# Fitting a minibinder to a nucleoside diphosphate kinase regulator

An isoleucine sits on a surface loop of the target, a hydrophobic side chain between an aspartate and a threonine. Around it lie further nonpolar residues, an acidic stretch and, across the site, a proline-glycine loop. The target is a nucleoside diphosphate kinase regulator from the Parcubacteria group, and the binder is a helical minibinder of 63 residues. Nothing here is measured; every structure and outcome is a computed prediction.

Target sequence: MNTIYITKNDYEKLMSLINEKSSYDEHDKNLLAELGRATIVASQEIPNDVITMNSLVIFSDTQSGNQLEYWLVFPEDADITQKKISIFSPIGCALLGYKIGDLIEVDIPGGKKKLKVEKILHQPEAEGNYE

Starting binder: MIDEVIEAVLELAEEGPRDAEEIERRLREIARRYGVSLSLVQEFWLLLSGYPEAAEQFRRRRQ

Predicted complex (target, then binder):
């Protein structure tokens, strides 16, 4: 099982958002599990090849060969027409904290999808943005 | 058209909890209806489901 890394700032904001929800669905429980096993690091110490909130990521569906490019964002910023996907989406919560080269399995109705993290085109922390 | 596929996936996601077999059948139906691969429809399901505001945000942008 791959180690995942999450910045302290991202962890705290995500926990706050989850705690504000009136009910928890399956996706909320999955995200909580990921947060519970994550290695939490300061924003200045997060490796440059790790997916963080507000990163632009290229990943592939290894079964179809399709390549996907999306910003991983907080829910208030989500907009599929701008290629911004919510952390609460099944792919969003599966990607956070993984690094380039990682293979990630996500459940889908009728089976599983295997995703590969191909590139991070933008990571805020790599550019000095520690918000 | 991709926008129609997105809308169909969002409508399915808005219907609330269902068993996985029913969702799988509905995703296959969407793929057949619009002449796109099942993988594409499944990818949109994974990008859009579990986030109740997605449909509102998408429809607002289209107006």
């Amino acid at each position: 099982m791959n180690t995942i890394y999450i910045t302290k700032n991202d962890y705290e904001k995500l926990m706050s958002l989850i705690n504000e929800k009136s009910s928890y669905d399956e996706h909320d429980k999955n995200l909580l599990a990921e947060l519970g096993r994550a290695t939490i690091v300061a924003s200045q110490e997060i490796p440059n090849d790790v997916i963080t909130m507000n990163s632009l990521v290229i990943f592939s569906d290894t079964q179809s060969g399709n390549q996907l490019e999306y910003w991983l964002v907080f829910p208030e910023d989500a907009d599929i027409t701008q290629k911004k996907i919510s952390i609460f989406s099944p792919i969003g919560c599966a990607l956070l904290g993984y690094k380039i080269g990682d293979l990630i399995e996500v459940d889908i109705p009728g089976g599983k999808k295997k995703l590969k993290v191909e590139k991070i085109l933008h990571q805020p922390e790599a550019e000095g943005n520690y918000e | 058209m991709i926008d129609e596929v997105i809308e169909a996936v969002l409508e399915l996601a808005e219907e609330g909890p269902r068993d996985a077999e029913e969702i799988e059948r509905r995703l296959r139906e969407i793929a057949r209806r619009y002449g796109v691969s099942l993988s594409l429809v499944q990818e949109f399901w994974l990008l859009l489901s579990g986030y109740p505001e997605a449909a509102e945000q998408f429809r607002r942008r289209r107006q």

Binder helix 3 lies across the site, placing L46, L47 and L48 against a patch that includes the target's loop isoleucine, I80, along with I85 and I91. Helix 2 meets target P109 and G110, while helix 4 runs beside target A78, D79 and T81. Mutations are always in the binder, and each design is made from the current lead, initially this starting sequence.

## Design 1

The mutation is L to K at position 47 in helix 3, where leucine rests against target Y70, I80, I85 and I91. Relative to the current lead, predicted binding deteriorates sharply. The lysine hydrogen-bonds to target Y70 and still touches I80 and I85, but loses I91. One hydrogen bond probably cannot repay the cost of placing a charge among hydrophobic side chains.

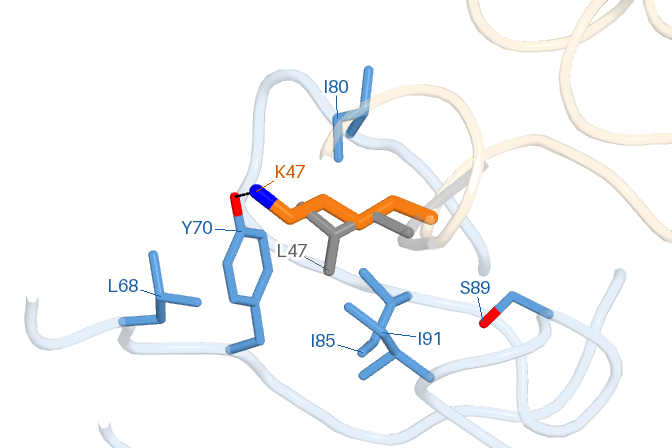
L to K at position 47, with the old side chain gray, the new one orange and target residues, including Y70, I80, I85 and I91, blue. Only one of the repeated predictions is pictured each time, with dashes for its possible hydrogen bonds; only those that persist from model to model count as bonds in the text.

## Design 2

A to S at position 20 in helix 2 accompanies E to R at position 43 in helix 3. The alanine touches target P109; the glutamate hydrogen-bonds to target S64 and N66, contacts L68 and lies near D61. The predicted effect is favorable, and this becomes the current lead.

The binder shifts: S20 meets target G110, R43 lies against target N66 and L68, F44 gains target I80, and W45 hydrogen-bonds to the target P109 backbone. Relief of repulsion from target D61 is a plausible cause, though neither mutation is tested alone.

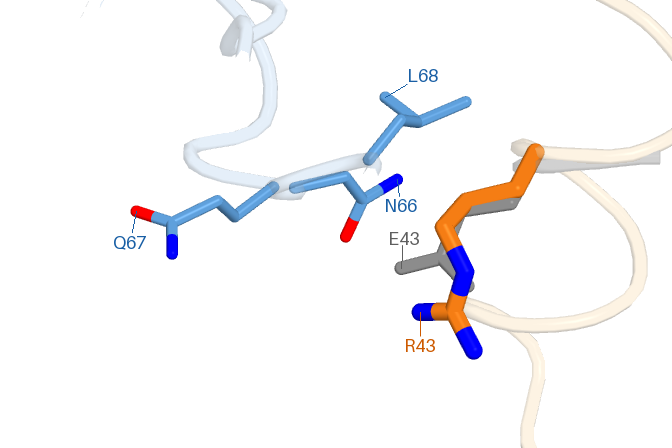
E to R at position 43 beside target N66, Q67 and L68, with the old binder laid onto the new pose.

## Design 3

This design combines R to M at position 18, L to F at position 47 and Y to D at position 51. Loop residue R18 grazes target G110, L47 occupies the hydrophobic patch, and loop residue Y51 hydrogen-bonds to target S86 while covering F88, S89 and P90. Prediction places the combination far below the current lead, with no reliable bound arrangement. Crowding at 47 or losing the ring at 51 could be responsible.

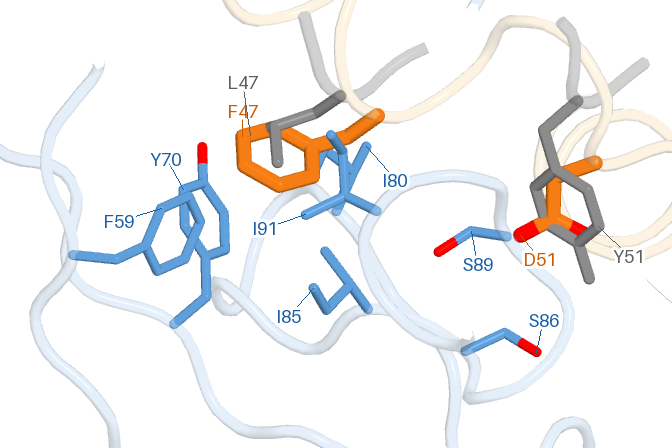
L to F at position 47 and Y to D at position 51, with target Y70, I80, I85, S86 and I91.

## Design 4

M to G at position 1 changes the binder's N terminus, which has no stable contact with the target. The mutation is predicted to strengthen binding and is carried forward into the current lead. Glycine makes no stable contact either, so the interface does not explain the gain.

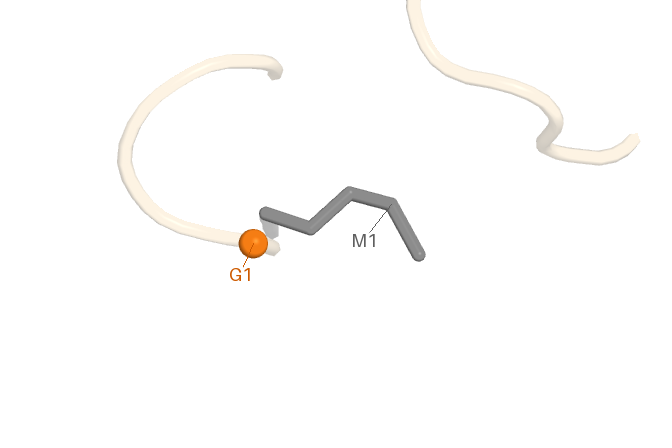
M to G at position 1, with no target residue near enough to draw.

## Design 5

Consider E to R at position 56 with Q to N at position 57, both in helix 4. E56 has no lasting target contact, and Q57 only brushes target P75 and A78. The pair worsens predicted binding. The new side chains engage the target as little as the old, while binder S39, Q42 and R43 lose their contacts with target N66. That distant loss may matter, but its link to the mutations is unclear.

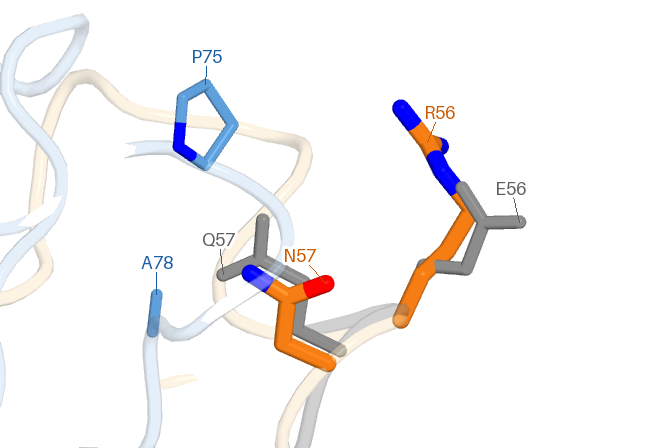
Q to N at position 57 and E to R at position 56, with target P75 and A78.

## Design 6

Y to F at position 51 removes the hydroxyl from a residue that hydrogen-bonds to target S86 and lies against F88, S89 and P90. The computed effect on binding is strongly unfavorable, and no dependable complex emerges. Losing the hydrogen bond is a possible explanation, at least in this sequence background.

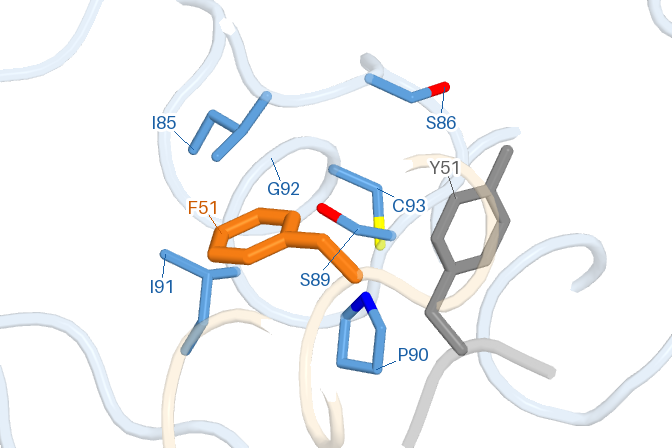
Y to F at position 51, laid onto the earlier pose beside target S86, S89 and P90.

## Design 7

The mutations are R to F at position 43, L to V at position 48 and R to L at position 61. R43 touches target N66 and L68, and L48 touches target I80. R61, in helix 4, contacts target D79 and hydrogen-bonds to the backbone of E76 and A78. Modelled binding deteriorates greatly against the current lead, leaving the binder's placement uncertain. Leucine cannot replace the hydrogen bonds of R61, although any of the three changes may contribute.

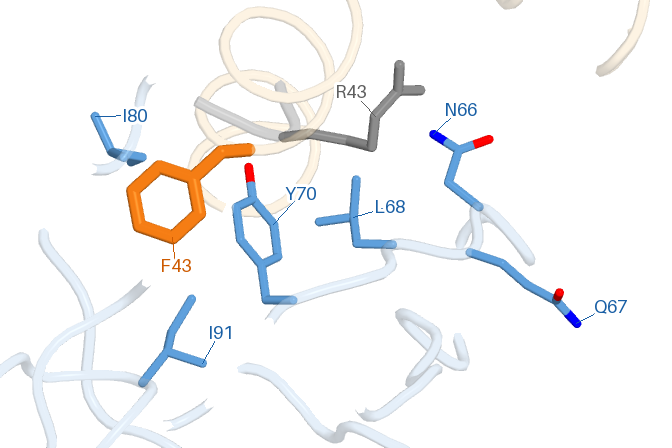
R to F at position 43, with target N66, L68, Y70 and I80.

## Design 8

Q to F at position 57 puts a ring where glutamine skims target P75 and A78. For this target, the prediction is highly unfavorable. Phenylalanine only grazes target P75, and binder L46 loses target L115. The ring seems to find no pocket, though these small contact changes hardly explain so large a drop.

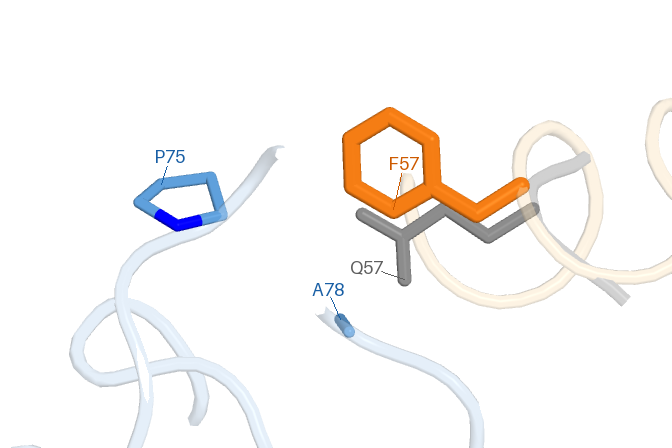
Q to F at position 57 near target P75 and A78.

## Design 9

E to R at position 29 joins Y to F at position 51 and Q to N at position 57. E29, in helix 2, has no stable target contact; Y51 hydrogen-bonds to target S86 and covers F88 through P90; Q57 brushes target P75 and A78. Prediction places this design above the current lead, which it replaces.

F51 keeps the ring contacts without the hydrogen bond, N57 hydrogen-bonds to the target A78 backbone, and R29 finds no steady partner. Recall that F51 fares badly alone, and N57 loses ground alongside R56. Their effects appear to depend on context, perhaps with one hydrogen bond compensating for another, and no single mutation can take the credit.

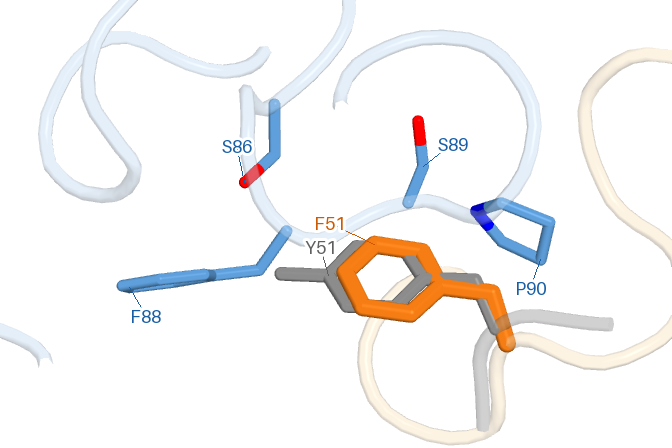
Y to F at position 51 with target S86, F88, S89 and P90.

## Design 10

E to D at position 7 shortens a helix 1 side chain with no persistent target contact. It is predicted to weaken binding severely, and the binder has no well-defined placement. Contacts offer no explanation; aspartate's poorer helix propensity might unsettle the fold.

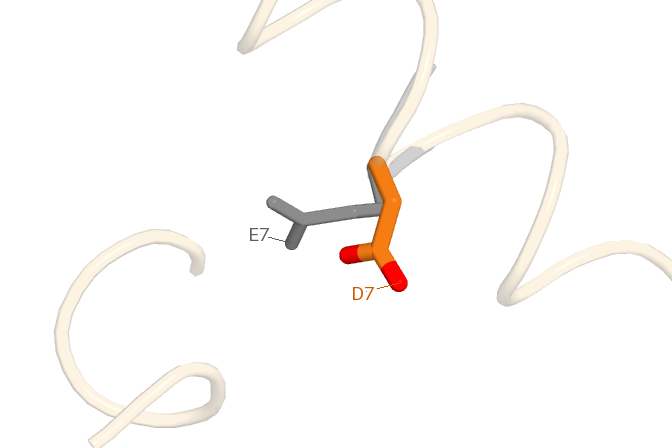
E to D at position 7, laid onto the earlier pose, with no target residue in range.

## Design 11

Take R to M at position 18 with R to A at position 61. R18 grazes target P109 and G110, while R61 engages target E76, A78 and D79. Expected binding becomes much worse, with no trustworthy pose. Alanine removes both hydrogen bonding and a positive charge beside an acidic stretch, a likely cost that cannot be separated from the change at 18.

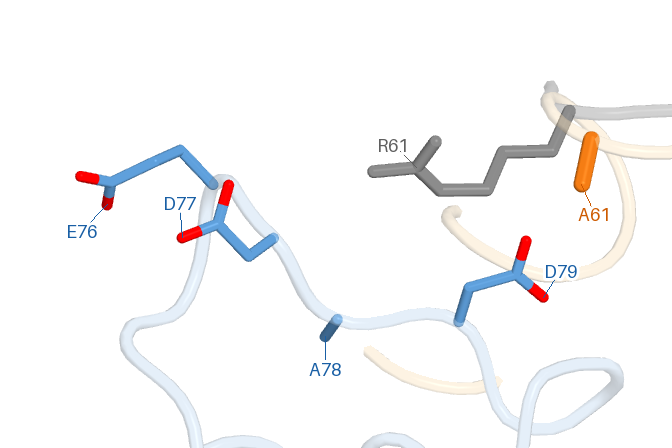
R to A at position 61 beside target E76, D77, A78 and D79.

## Design 12

This design makes S to E at position 39, F to N at position 51 and R to K at position 61. S39, in helix 3, hydrogen-bonds to target N66; F51 covers target S86 and F88 through P90; R61 holds the acidic stretch. The computed effect on binding is very unfavorable.

In a shifted pose, E39 hydrogen-bonds to target S64 and N66 but approaches D61. N51 hydrogen-bonds to target S86 and touches P75, and K61 forms a salt bridge with target D79. Charge repulsion, lost ring packing and lost backbone hydrogen bonds may outweigh these new polar contacts.

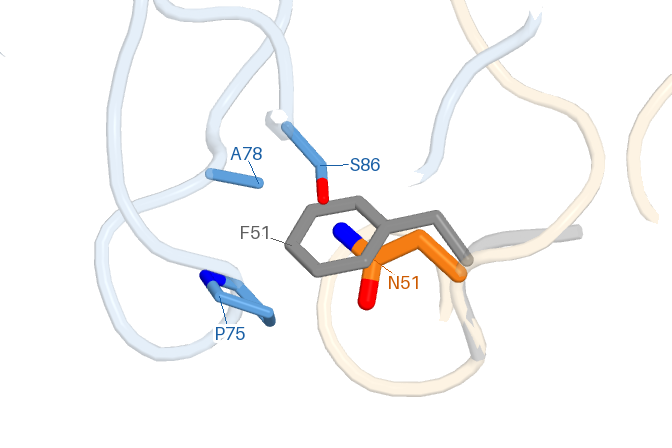
F to N at position 51 near target P75, A78 and S86, with the old binder laid onto the new pose.

## Design 13

R to N at position 18 comes with I to F at position 23 in helix 2. Both original residues lightly touch target P109 and G110. Relative to the current lead, predicted binding falls steeply, and no reliable complex forms. Such faint contacts explain little, though the larger ring might disturb packing between the binder's helices.

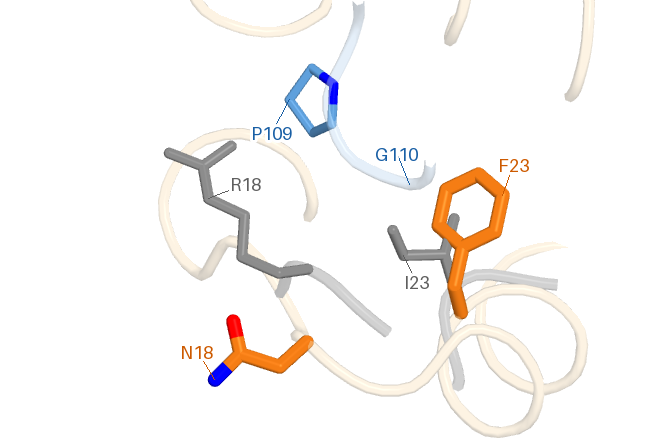
I to F at position 23 and R to N at position 18, laid onto the earlier pose near target P109 and G110.

## Design 14

R to E at position 18 and Q to E at position 42 introduce two acids. R18 skims target P109 and G110, and Q42, in helix 3, hydrogen-bonds to target N66. The pairing is predicted to be strongly unfavorable. E18 keeps the light contacts, but E42 has no stable partner, and binder S39 also loses its bond to target N66. Added negative charge probably suits the neighborhood of target D61 poorly.

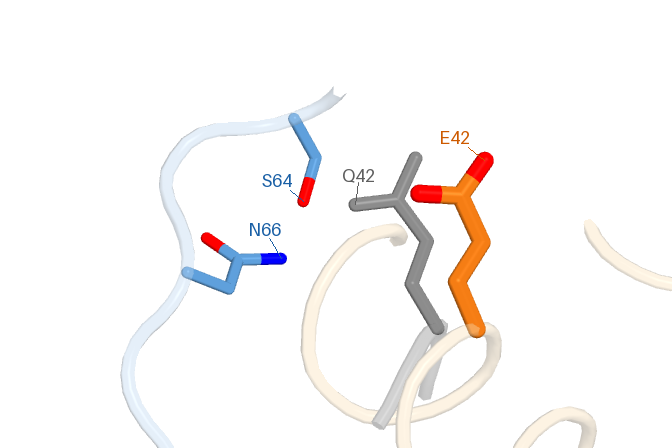
Q to E at position 42 with target S64 and N66.

## Design 15

L to A at position 48 trims a helix 3 side chain that rests on target I80. Prediction puts it far below the current lead, without a credible bound pose. Alanine is presumably too short to cover the isoleucine, and here the effect belongs to one mutation.

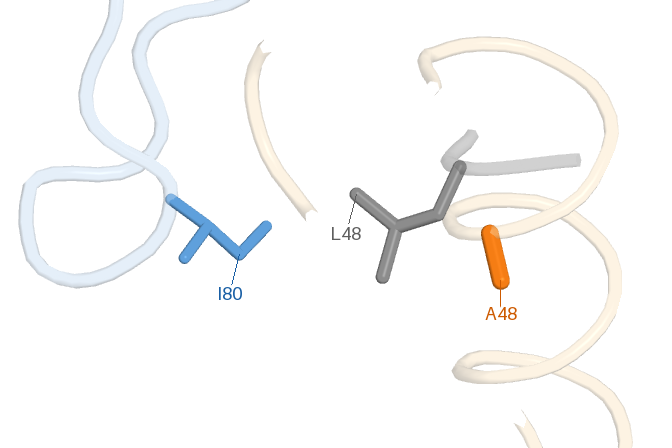
L to A at position 48 beside target I80.

## Design 16

The mutations are L to F at position 46, F to Y at position 51 and F to R at position 58. L46 nestles among target L68, I91, K113 and L115; F51 covers target S86 and F88 through P90; F58, in helix 4, touches target T81. Together they are predicted to weaken binding greatly, leaving the pose unresolved. Earlier leads accommodate tyrosine at 51, so crowding at 46 or lost packing at 58 seems the likelier cause.

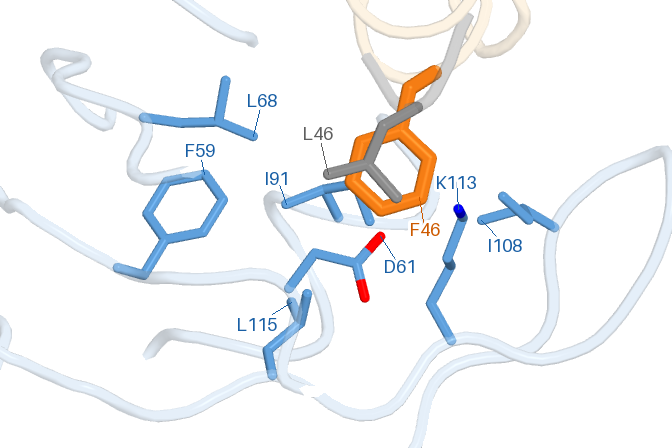
L to F at position 46 among target L68, I91, I108, K113 and L115.

## Design 17

Consider L to Y at position 47, F to L at position 51 and R to G at position 61. L47 contacts target L68, Y70, I80, I85 and I91, F51 lies by target S86 and P90, and R61 engages the acidic stretch. The set makes modelled binding far worse, with no dependable placement. Each change plausibly disrupts a separate anchor, so their shares are unknown.

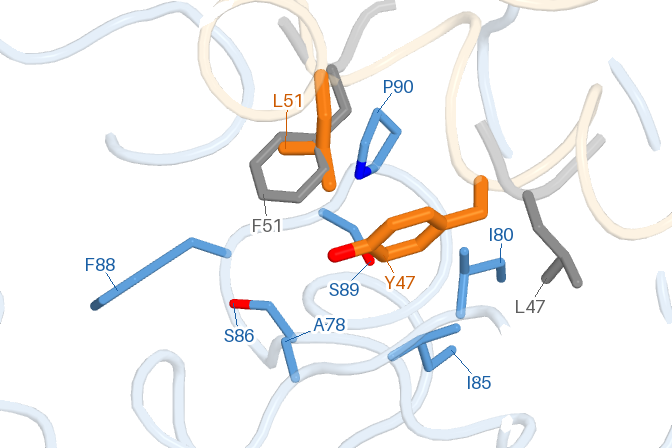
L to Y at position 47 and F to L at position 51, with target I80, I85, S86, F88 and P90.

## Design 18

L to F at position 46 accompanies G to W at position 50 and N to I at position 57. L46 sits against target L68, I91, K113 and L115, loop residue G50 grazes target P90 and P109, and N57 hydrogen-bonds to the target A78 backbone. The predicted effect is severely unfavorable, and no clear pose results. Two bulky rings may not fit, and isoleucine's side chain cannot hydrogen-bond.

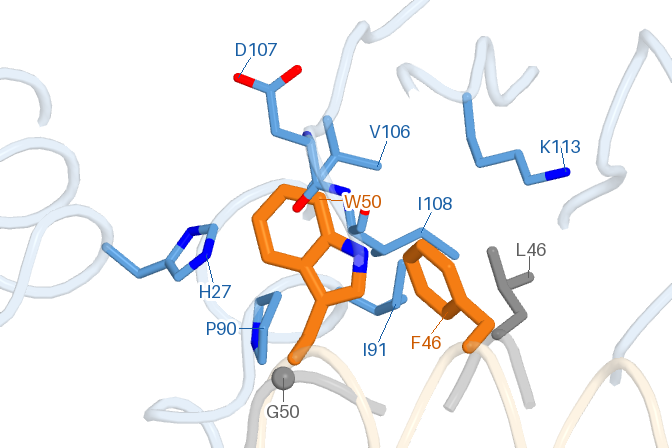
L to F at position 46 and G to W at position 50, laid onto the earlier pose near target P90, I91, I108 and K113.

## Design 19

This design combines R to T at position 18, I to L at position 23 and F to H at position 51. R18 and I23 brush target P109 and G110, while F51 covers target S86 and F88 through P90. Computed binding deteriorates sharply from the current lead, and the complex is uncertain. The more polar histidine may pack less well, but the other mutations could also matter.

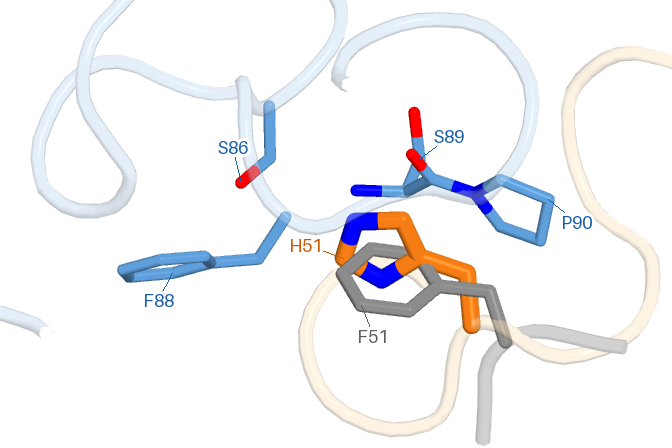
F to H at position 51, laid onto the earlier pose beside target S86, F88, S89 and P90.

## What the target wants from a binder

The best design overall is design 9, predicted to bind far better than the start. It carries G1, S20, R29, R43, F51 and N57.

Final binder: GIDEVIEAVLELAEEGPRDSEEIERRLRRIARRYGVSLSLVQRFWLLLSGFPEAAENFRRRRQ

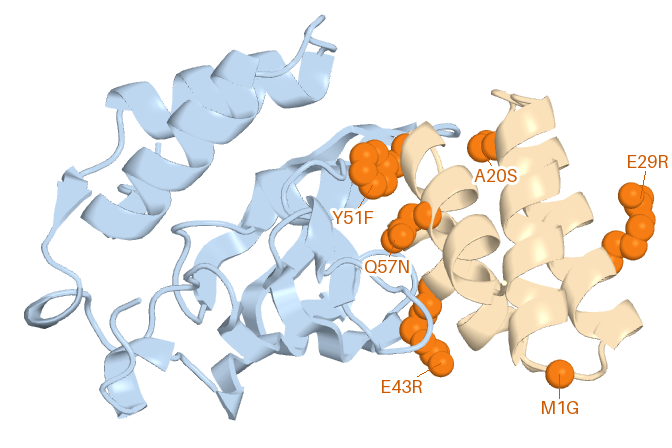
The final complex, with the target pale blue, the binder pale orange and side chains that differ from the start as orange spheres.

The predictions favor three leucines at the center of the interface. Binder L46 sits among target L68, I91, K113 and L115, L47 fills the patch around target Y70 and I85, and L48 covers target I80, helped by binder I6 and F44. Lysine at 47 and alanine at 48 are each very costly alone. Aromatic replacements at 46 or 47 also fare poorly, although they are tried only in combinations.

Around this core, the predictions favor a six-membered ring at binder position 51 against target S86 and F88 through P90, with tyrosine or phenylalanine depending on the surrounding sequence. They favor keeping binder R61 beside target E76, A78 and D79, and a polar amide rather than a ring at 57. Near target N66 and D61, the preferred binder residues are neutral or positive: S39, Q42 and R43. Binder W45 and S20 meet the target's proline-glycine loop.

The modelled results argue against charge or altered size in the leucine core, and against acids near target D61. They also warn against assuming that residues outside the interface are free to change, since single mutations at binder positions 1 and 7 move predicted binding in opposite directions.